User: How can a binder grip a site that mixes aromatic rings, which offer surfaces to cover, with polar groups that need hydrogen-bond partners? The target is a DUF1810 domain-containing protein from Prevotellaceae, and the design is an 81-residue minibinder.

Target: MMNNSDKYNLLRFVEAQEAYGIYDIAVSELERGRKRSHWIWFVFPQMKGLGYSYNSNFYGITCREEAEAYLENKILNERLRKVCRILLEQVRGGRSVHQILGGIDSYKVESCLTLFDAVLPNDIFAECLEVCYQGERDEKSLDMLRS

Starting design: QSEEEEEEEEEEAEEVVQNLENLAEYLKRRKAEGKPPSKESVRERVEKMFDKQLAFAEGKGNKIAIKALKEAFKEIMALLQ

The two are predicted to dock like this:
Amino acid sequence: MMNNSDKYNLLRFVEAQEAYGIYDIAVSELERGRKRSHWIWFVFPQMKGLGYSYNSNFYGITCREEAEAYLENKILNERLRKVCRILLEQVRGGRSVHQILGGIDSYKVESCLTLFDAVLPNDIFAECLEVCYQGERDEKSLDMLRS
Amino acid sequence: QSEEEEEEEEEEAEEVVQNLENLAEYLKRRKAEGKPPSKESVRERVEKMFDKQLAFAEGKGNKIAIKALKEAFKEIMALLQ
């Protein structure tokens, strides 16, 4: 009988985050207010189809049900919430998401937050969108969820 | 080839370099800690990553990414000799 966590191969996110200690590095960089290493795709996942690259494709969330499964995974949920809290603290402390992430990755994080807010409204993802993005959502992500 | 398609191909090629930079930084940290990983384990990981990314780039016909990947792979494998 197939394990539901394996249906979407969520292990790919856990493996990417643990490879090279990169998740811990991502946390440290966000705590210092500036991303310097390359981890955005598997730390702040977005809908598949928004990017054109191998990483954007491989780490793309395919549907609402995959995003729901992502949040039901204890490890992935805790890790996503942790980096969201750190981002909130940095922005409330005076940095913009652009200063922390750069322009391209700022858009990827907005898309990530939009996806998970749609799946779990009125939670940390909505708070991040309000504080970090003036309440704006990525309409392309929302359109993809309706299909 | 449109300008939009060219930009997408260049972004893929840059991502190939970024993925390999993460590996290079990892190797640097492990060496600094006095615990470099075995050459065999790093070689296996690099070969797996190369195979997956090459198949993706070839499937899209992205010559820029293919070239970047082959150059980066050659450089890293030389360091693991």

Model: It has to match shape and polarity together. Here two binder helices lie across target Tyr20, His38, Trp41 and the stretch from Tyr52 to Asn57. All structures and outcomes here are computed, and none is confirmed by experiment.

User: The first step is Tyr26Gln, in the binder's first helix, where the ring rests against target Tyr20. What happens?

Model: It comes out behind in the prediction and is dropped. The variant has no reliable placement on the target, which suggests that an amide cannot stand in for the contact between rings.

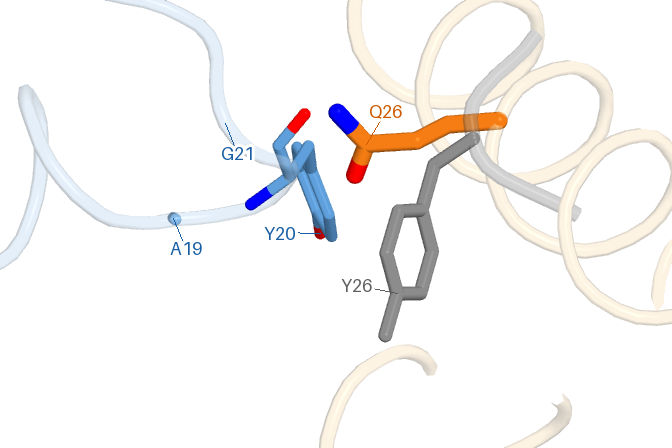
Binder Tyr26Gln is laid onto the earlier pose near target Tyr20, with the old side chain gray, the new one orange and target residues blue. Only one of the repeated predictions is pictured each time, with dashes for its possible hydrogen bonds; the text counts only contacts that most of the models share.

User: Binder Leu23 also touches target Tyr20. What about Leu23Ile?

Model: This is expected to help, and it becomes the working design. Isoleucine keeps the contact, although binder Glu8 loses its hydrogen bond to target Tyr52 and binder Asn22 no longer touches target Tyr20. The different branching may fit the ring better, but the contacts don't explain the gain.

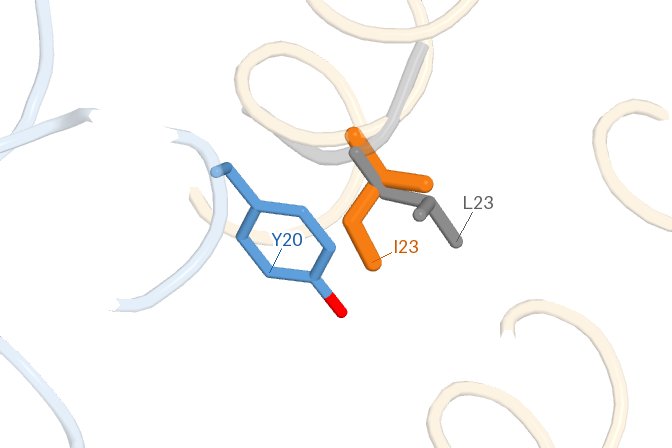
Binder Leu23Ile is shown beside target Tyr20.

User: In the first helix, binder Glu12 touches target Ser53 and Tyr54 and hydrogen-bonds to the latter's backbone. How does Glu12Asp do?

Model: It falls behind in the prediction, so glutamate stays. Aspartate keeps the Ser53 contact and the backbone bond but stops packing against Tyr54. Binder Gln18 picks up target Trp41, while binder Glu15 loses target Asn55. The shorter side chain may change how the helix sits.

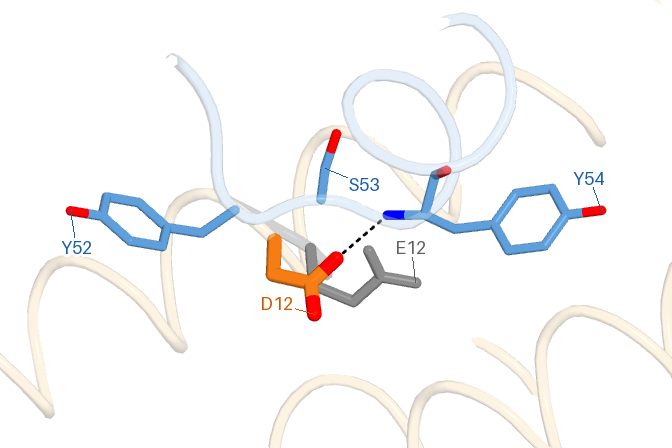
Binder Glu12Asp appears with target Tyr52, Ser53 and Tyr54.

User: Suppose Glu11Asp comes with Phe56Leu. Binder Glu11 grazes target Tyr52, Ser53 and Ser56, while Phe56, in the binder's second helix, lies against target Ser53, Tyr54 and Asn57.

Model: The pair is expected to hurt badly and is discarded. No dependable pose emerges, and this step alone cannot separate the shorter acid from the missing ring.

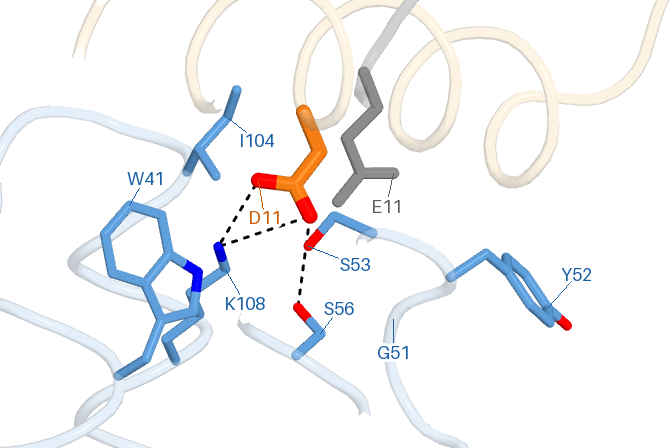
Binder Glu11Asp is shown near target Tyr52, Ser53, Ser56 and Lys108.

User: And Phe56Leu alone, against those same target residues, Ser53, Tyr54 and Asn57?

Model: It also comes out far behind in the prediction, with no trustworthy placement. This edit is therefore enough for a large loss, probably because leucine lacks the broad, flat face of a ring.

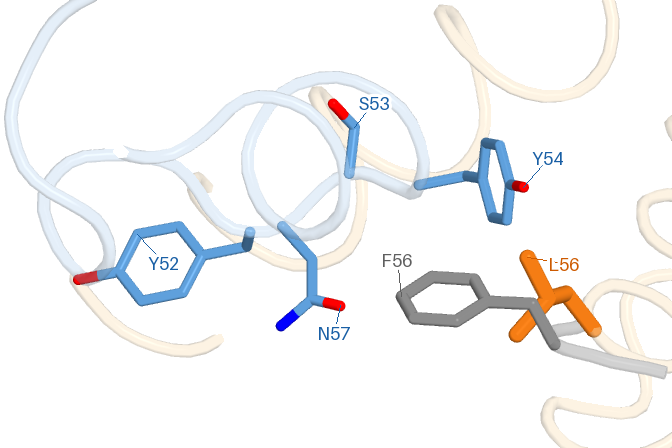
Binder Phe56Leu is laid onto the earlier pose by target Ser53, Tyr54 and Asn57.

User: What about Asn19Asp with Phe56Tyr? Asn19, in the binder's first helix, hydrogen-bonds to target Asn55, and binder Phe56 still covers the same patch.

Model: Together they come out ahead in the prediction, and both join the working design. Asp19 keeps the Asn55 bond, while Tyr56 retains the packing and adds a hydrogen bond to the backbone of target Tyr52. Binder Glu15 gains a salt bridge to target Lys108, and binder Glu11 and Gln18 settle against target Tyr52 and Trp41, respectively. Hydrogen bonds are lost from binder Glu12 to target Tyr54 and from binder Glu15 to target Asn55. The added hydroxyl is a plausible contributor, but neither edit is tested alone.

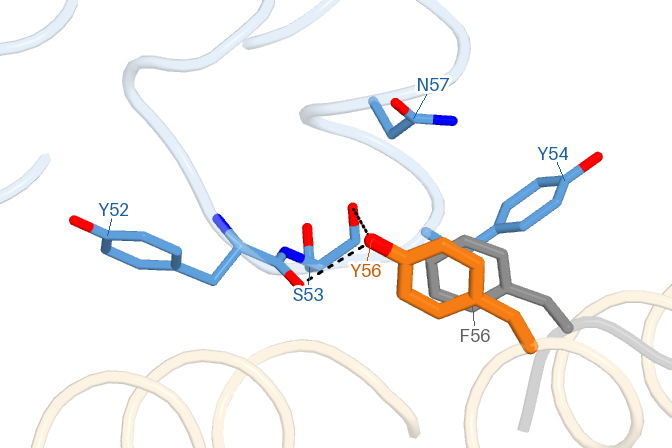
Binder Phe56Tyr is shown with target Tyr52, Ser53, Tyr54 and Asn57.

User: Binder Glu12 now rests on target Ser53, and Gln53, in the binder's second helix, on target Tyr54. How do Glu12Asp and Gln53Tyr fare?

Model: The prediction puts them far behind, and neither is kept. The binder's position becomes uncertain. Aspartate was unfavorable earlier, and the new ring may add crowding, though its share is unknown.

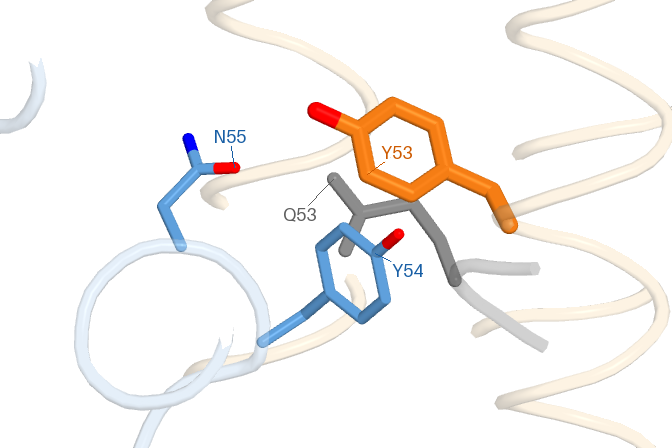
Binder Gln53Tyr appears beside target Tyr54 and Asn55.

User: What if Glu12Asp, at target Ser53, is paired with Glu8Gly? Glu8, early in the binder's first helix, leans on target Tyr52.

Model: That is expected to hurt greatly, so both glutamates remain. Gly8 hardly reaches Tyr52, and binder Glu11 also loses its packing there. Asp12 touches Ser53 and bonds to the backbone of target Tyr54. Glycine may cost both contact surface and helix stability, but its effect isn't isolated.

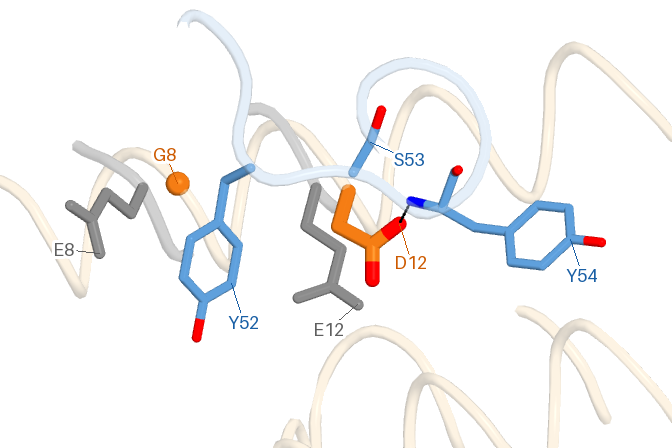
Binder Glu12Asp and Glu8Gly are shown with target Tyr52, Ser53 and Tyr54.

User: Binder Tyr56 bonds to the backbone of target Tyr52 and covers target Ser53, Tyr54 and Asn57. What does Tyr56Val do?

Model: It lands far behind in the prediction, and tyrosine stays. Valine makes no lasting contact, and the binder shifts. Binder Glu12 leaves target Ser53, while binder Glu15 trades its bonds to target Trp41 and Lys108 for contacts with target Tyr54 and Asn55. Like leucine, valine seems too small to replace the ring.

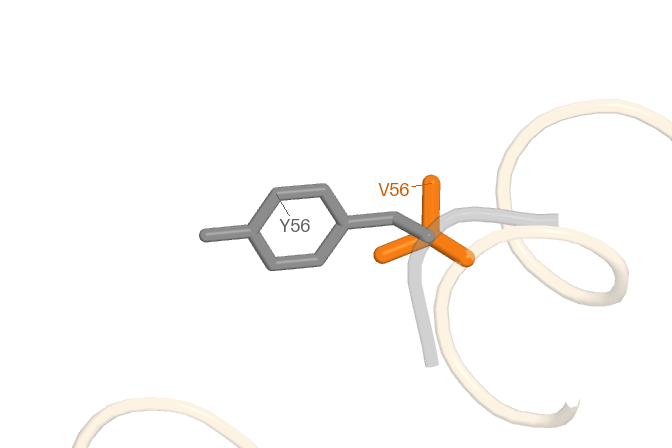
Binder Tyr56Val is shown with the old binder laid onto the new pose.

User: How about Arg45Asp with Gln81Asp? Arg45, in the binder's second helix, touches target Tyr20, and Gln81, at the binder's end, has no stable target contact.

Model: The pair is expected to help and enters the working design. Asp45 still lies against Tyr20 and now hydrogen-bonds to it, while Asp81 finds no steady partner. A carboxylate suits a tyrosine hydroxyl, so that bond may explain the gain, although the two edits aren't separated.

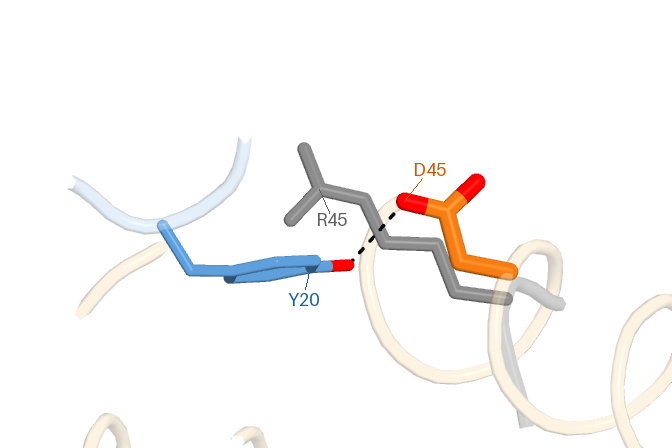
Binder Arg45Asp appears next to target Tyr20.

User: Binder Glu8 and Glu11 both touch target Tyr52, and Glu11 now forms a salt bridge with target Lys108. What follows from Glu8Arg plus Glu11Gln?

Model: They come out far behind in the prediction and are set aside. Arg8 keeps the Tyr52 contact and adds a hydrogen bond, but Gln11 merely brushes target Ile104. Losing the charge pair may outweigh the new bond, though either edit could be responsible.

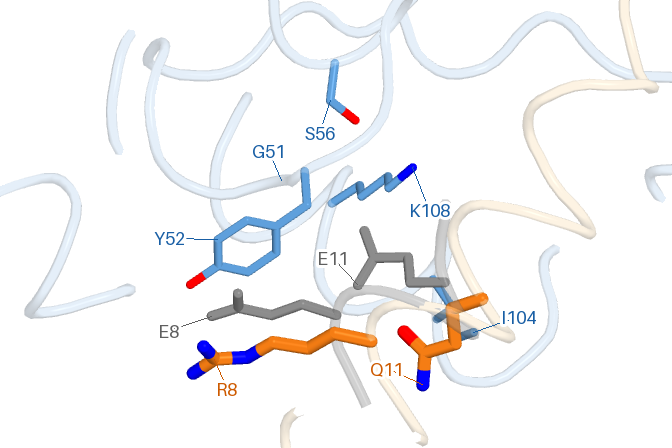
Binder Glu11Gln and Glu8Arg are shown with target Tyr52, Ile104 and Lys108.

User: And Glu12Leu with Glu25Ser? Binder Glu12 touches target Ser53, while Glu25, farther along the same helix, has no consistent target contact.

Model: This step is expected to hurt severely and is not carried forward. Without a credible pose, the contacts cannot say which edit matters.

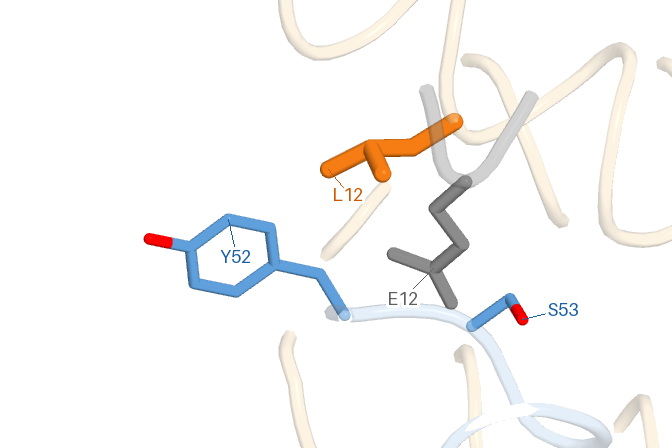
Binder Glu12Leu is shown near target Tyr52 and Ser53.

User: What does Glu12Leu do by itself at that Ser53 contact?

Model: It too falls far behind in the prediction, again without a settled placement, so the loss doesn't require Glu25Ser. A hydrophobic side chain probably suits this polar loop poorly.

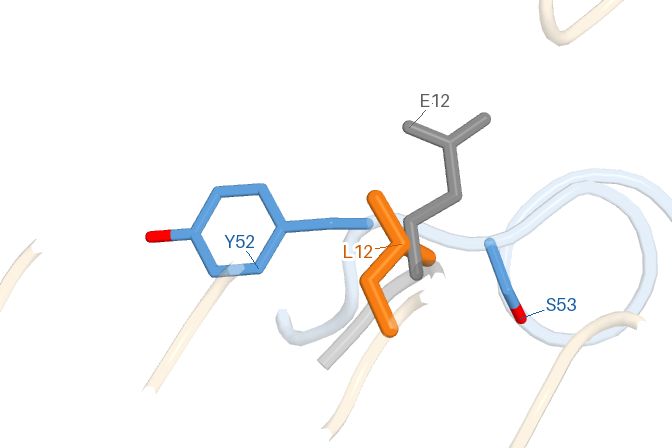
Binder Glu12Leu alone appears with target Tyr52 and Ser53.

User: Consider Glu12Tyr with Tyr56Thr. Both old binder residues touch target Ser53, and Tyr56 also meets target Tyr52, Tyr54 and Asn57.

Model: The prediction leaves this pair far behind the working design, and no clear pose forms. Removing the ring at binder position 56 could suffice, judging from leucine and valine, so the effect of Tyr12 remains unknown.

Before that pair in the order of steps comes a single edit, at binder position 26.

User: That edit is Tyr26Arg, replacing the ring that rests on target Tyr20. How does it fare?

Model: It is expected to hurt a great deal, and tyrosine is retained. The binder cannot be placed with confidence. As with glutamine, a flexible polar side chain appears to be a poor substitute for the ring.

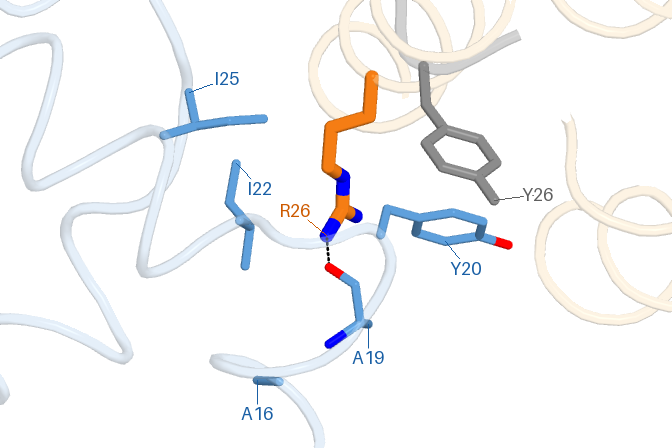
Binder Tyr26Arg is shown near target Tyr20, Ile22 and Ile25.

User: Returning to Glu12Tyr with Tyr56Thr, is either edit carried forward?

Model: No, the working design keeps Glu12 and Tyr56.

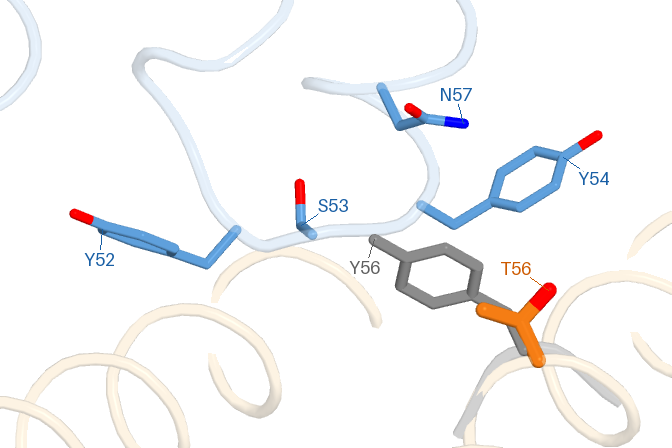
Binder Tyr56Thr is laid onto the earlier pose by target Tyr52, Ser53, Tyr54 and Asn57.

User: What about Glu5Gln with Glu12Leu? Glu5, near the start of the binder's first helix, has no steady target partner, and binder Glu12 rests on target Ser53.

Model: They come out far behind in the prediction and are dropped. The pose is unreliable, as with Glu12Leu alone, so Glu5Gln offers no apparent rescue.

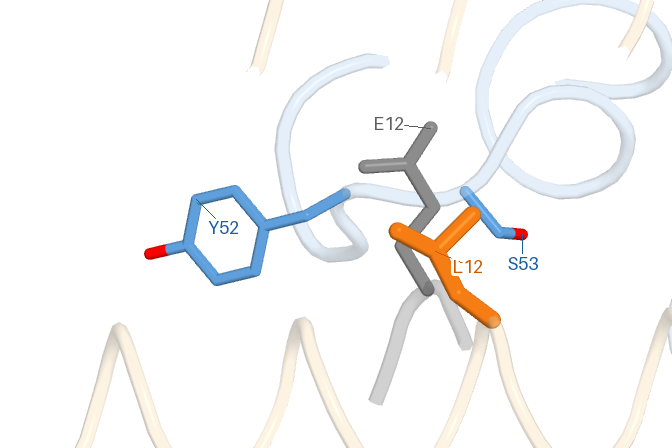
Binder Glu12Leu is drawn beside target Tyr52 and Ser53.

User: Which design is best overall?

Model: The one carrying Asn19Asp, Leu23Ile, Arg45Asp, Phe56Tyr and Gln81Asp. It comes out far ahead of the start in the prediction, with a confidently modelled interface.

Its sequence is: QSEEEEEEEEEEAEEVVQDLENIAEYLKRRKAEGKPPSKESVREDVEKMFDKQLAYAEGKGNKIAIKALKEAFKEIMALLD

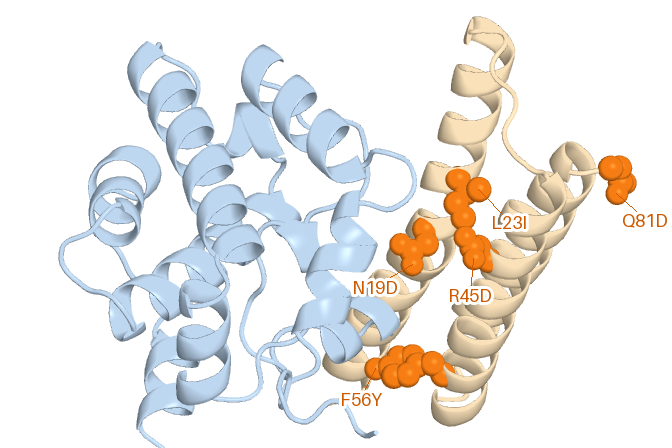
The whole complex shows the target in pale blue and the binder in pale orange, with side chains that differ from the start as orange spheres.

User: What does this target want from a binder?

Model: The predictions favor aromatic rings at binder position 26, against target Tyr20, and at position 56, over target Ser53, Tyr54 and Asn57, where tyrosine also reaches the target backbone. Around target Tyr20, they favor binder Ile23 and, as part of a paired edit, a hydrogen-bonding Asp45.

Along the first helix, they favor acidic side chains. Binder Glu12 seems to need both its length and its polarity. Binder Glu8 and Glu11 cover target Tyr52, Glu11 and Glu15 pair with target Lys108, and Asp19 bonds to target Asn55, though these roles rest on modelled contacts and combined edits.

The changes to avoid are replacing either ring with a nonaromatic side chain and making binder position 12 shorter or hydrophobic. With less certainty, the predictions also discourage giving up the glutamates at binder positions 8 and 11.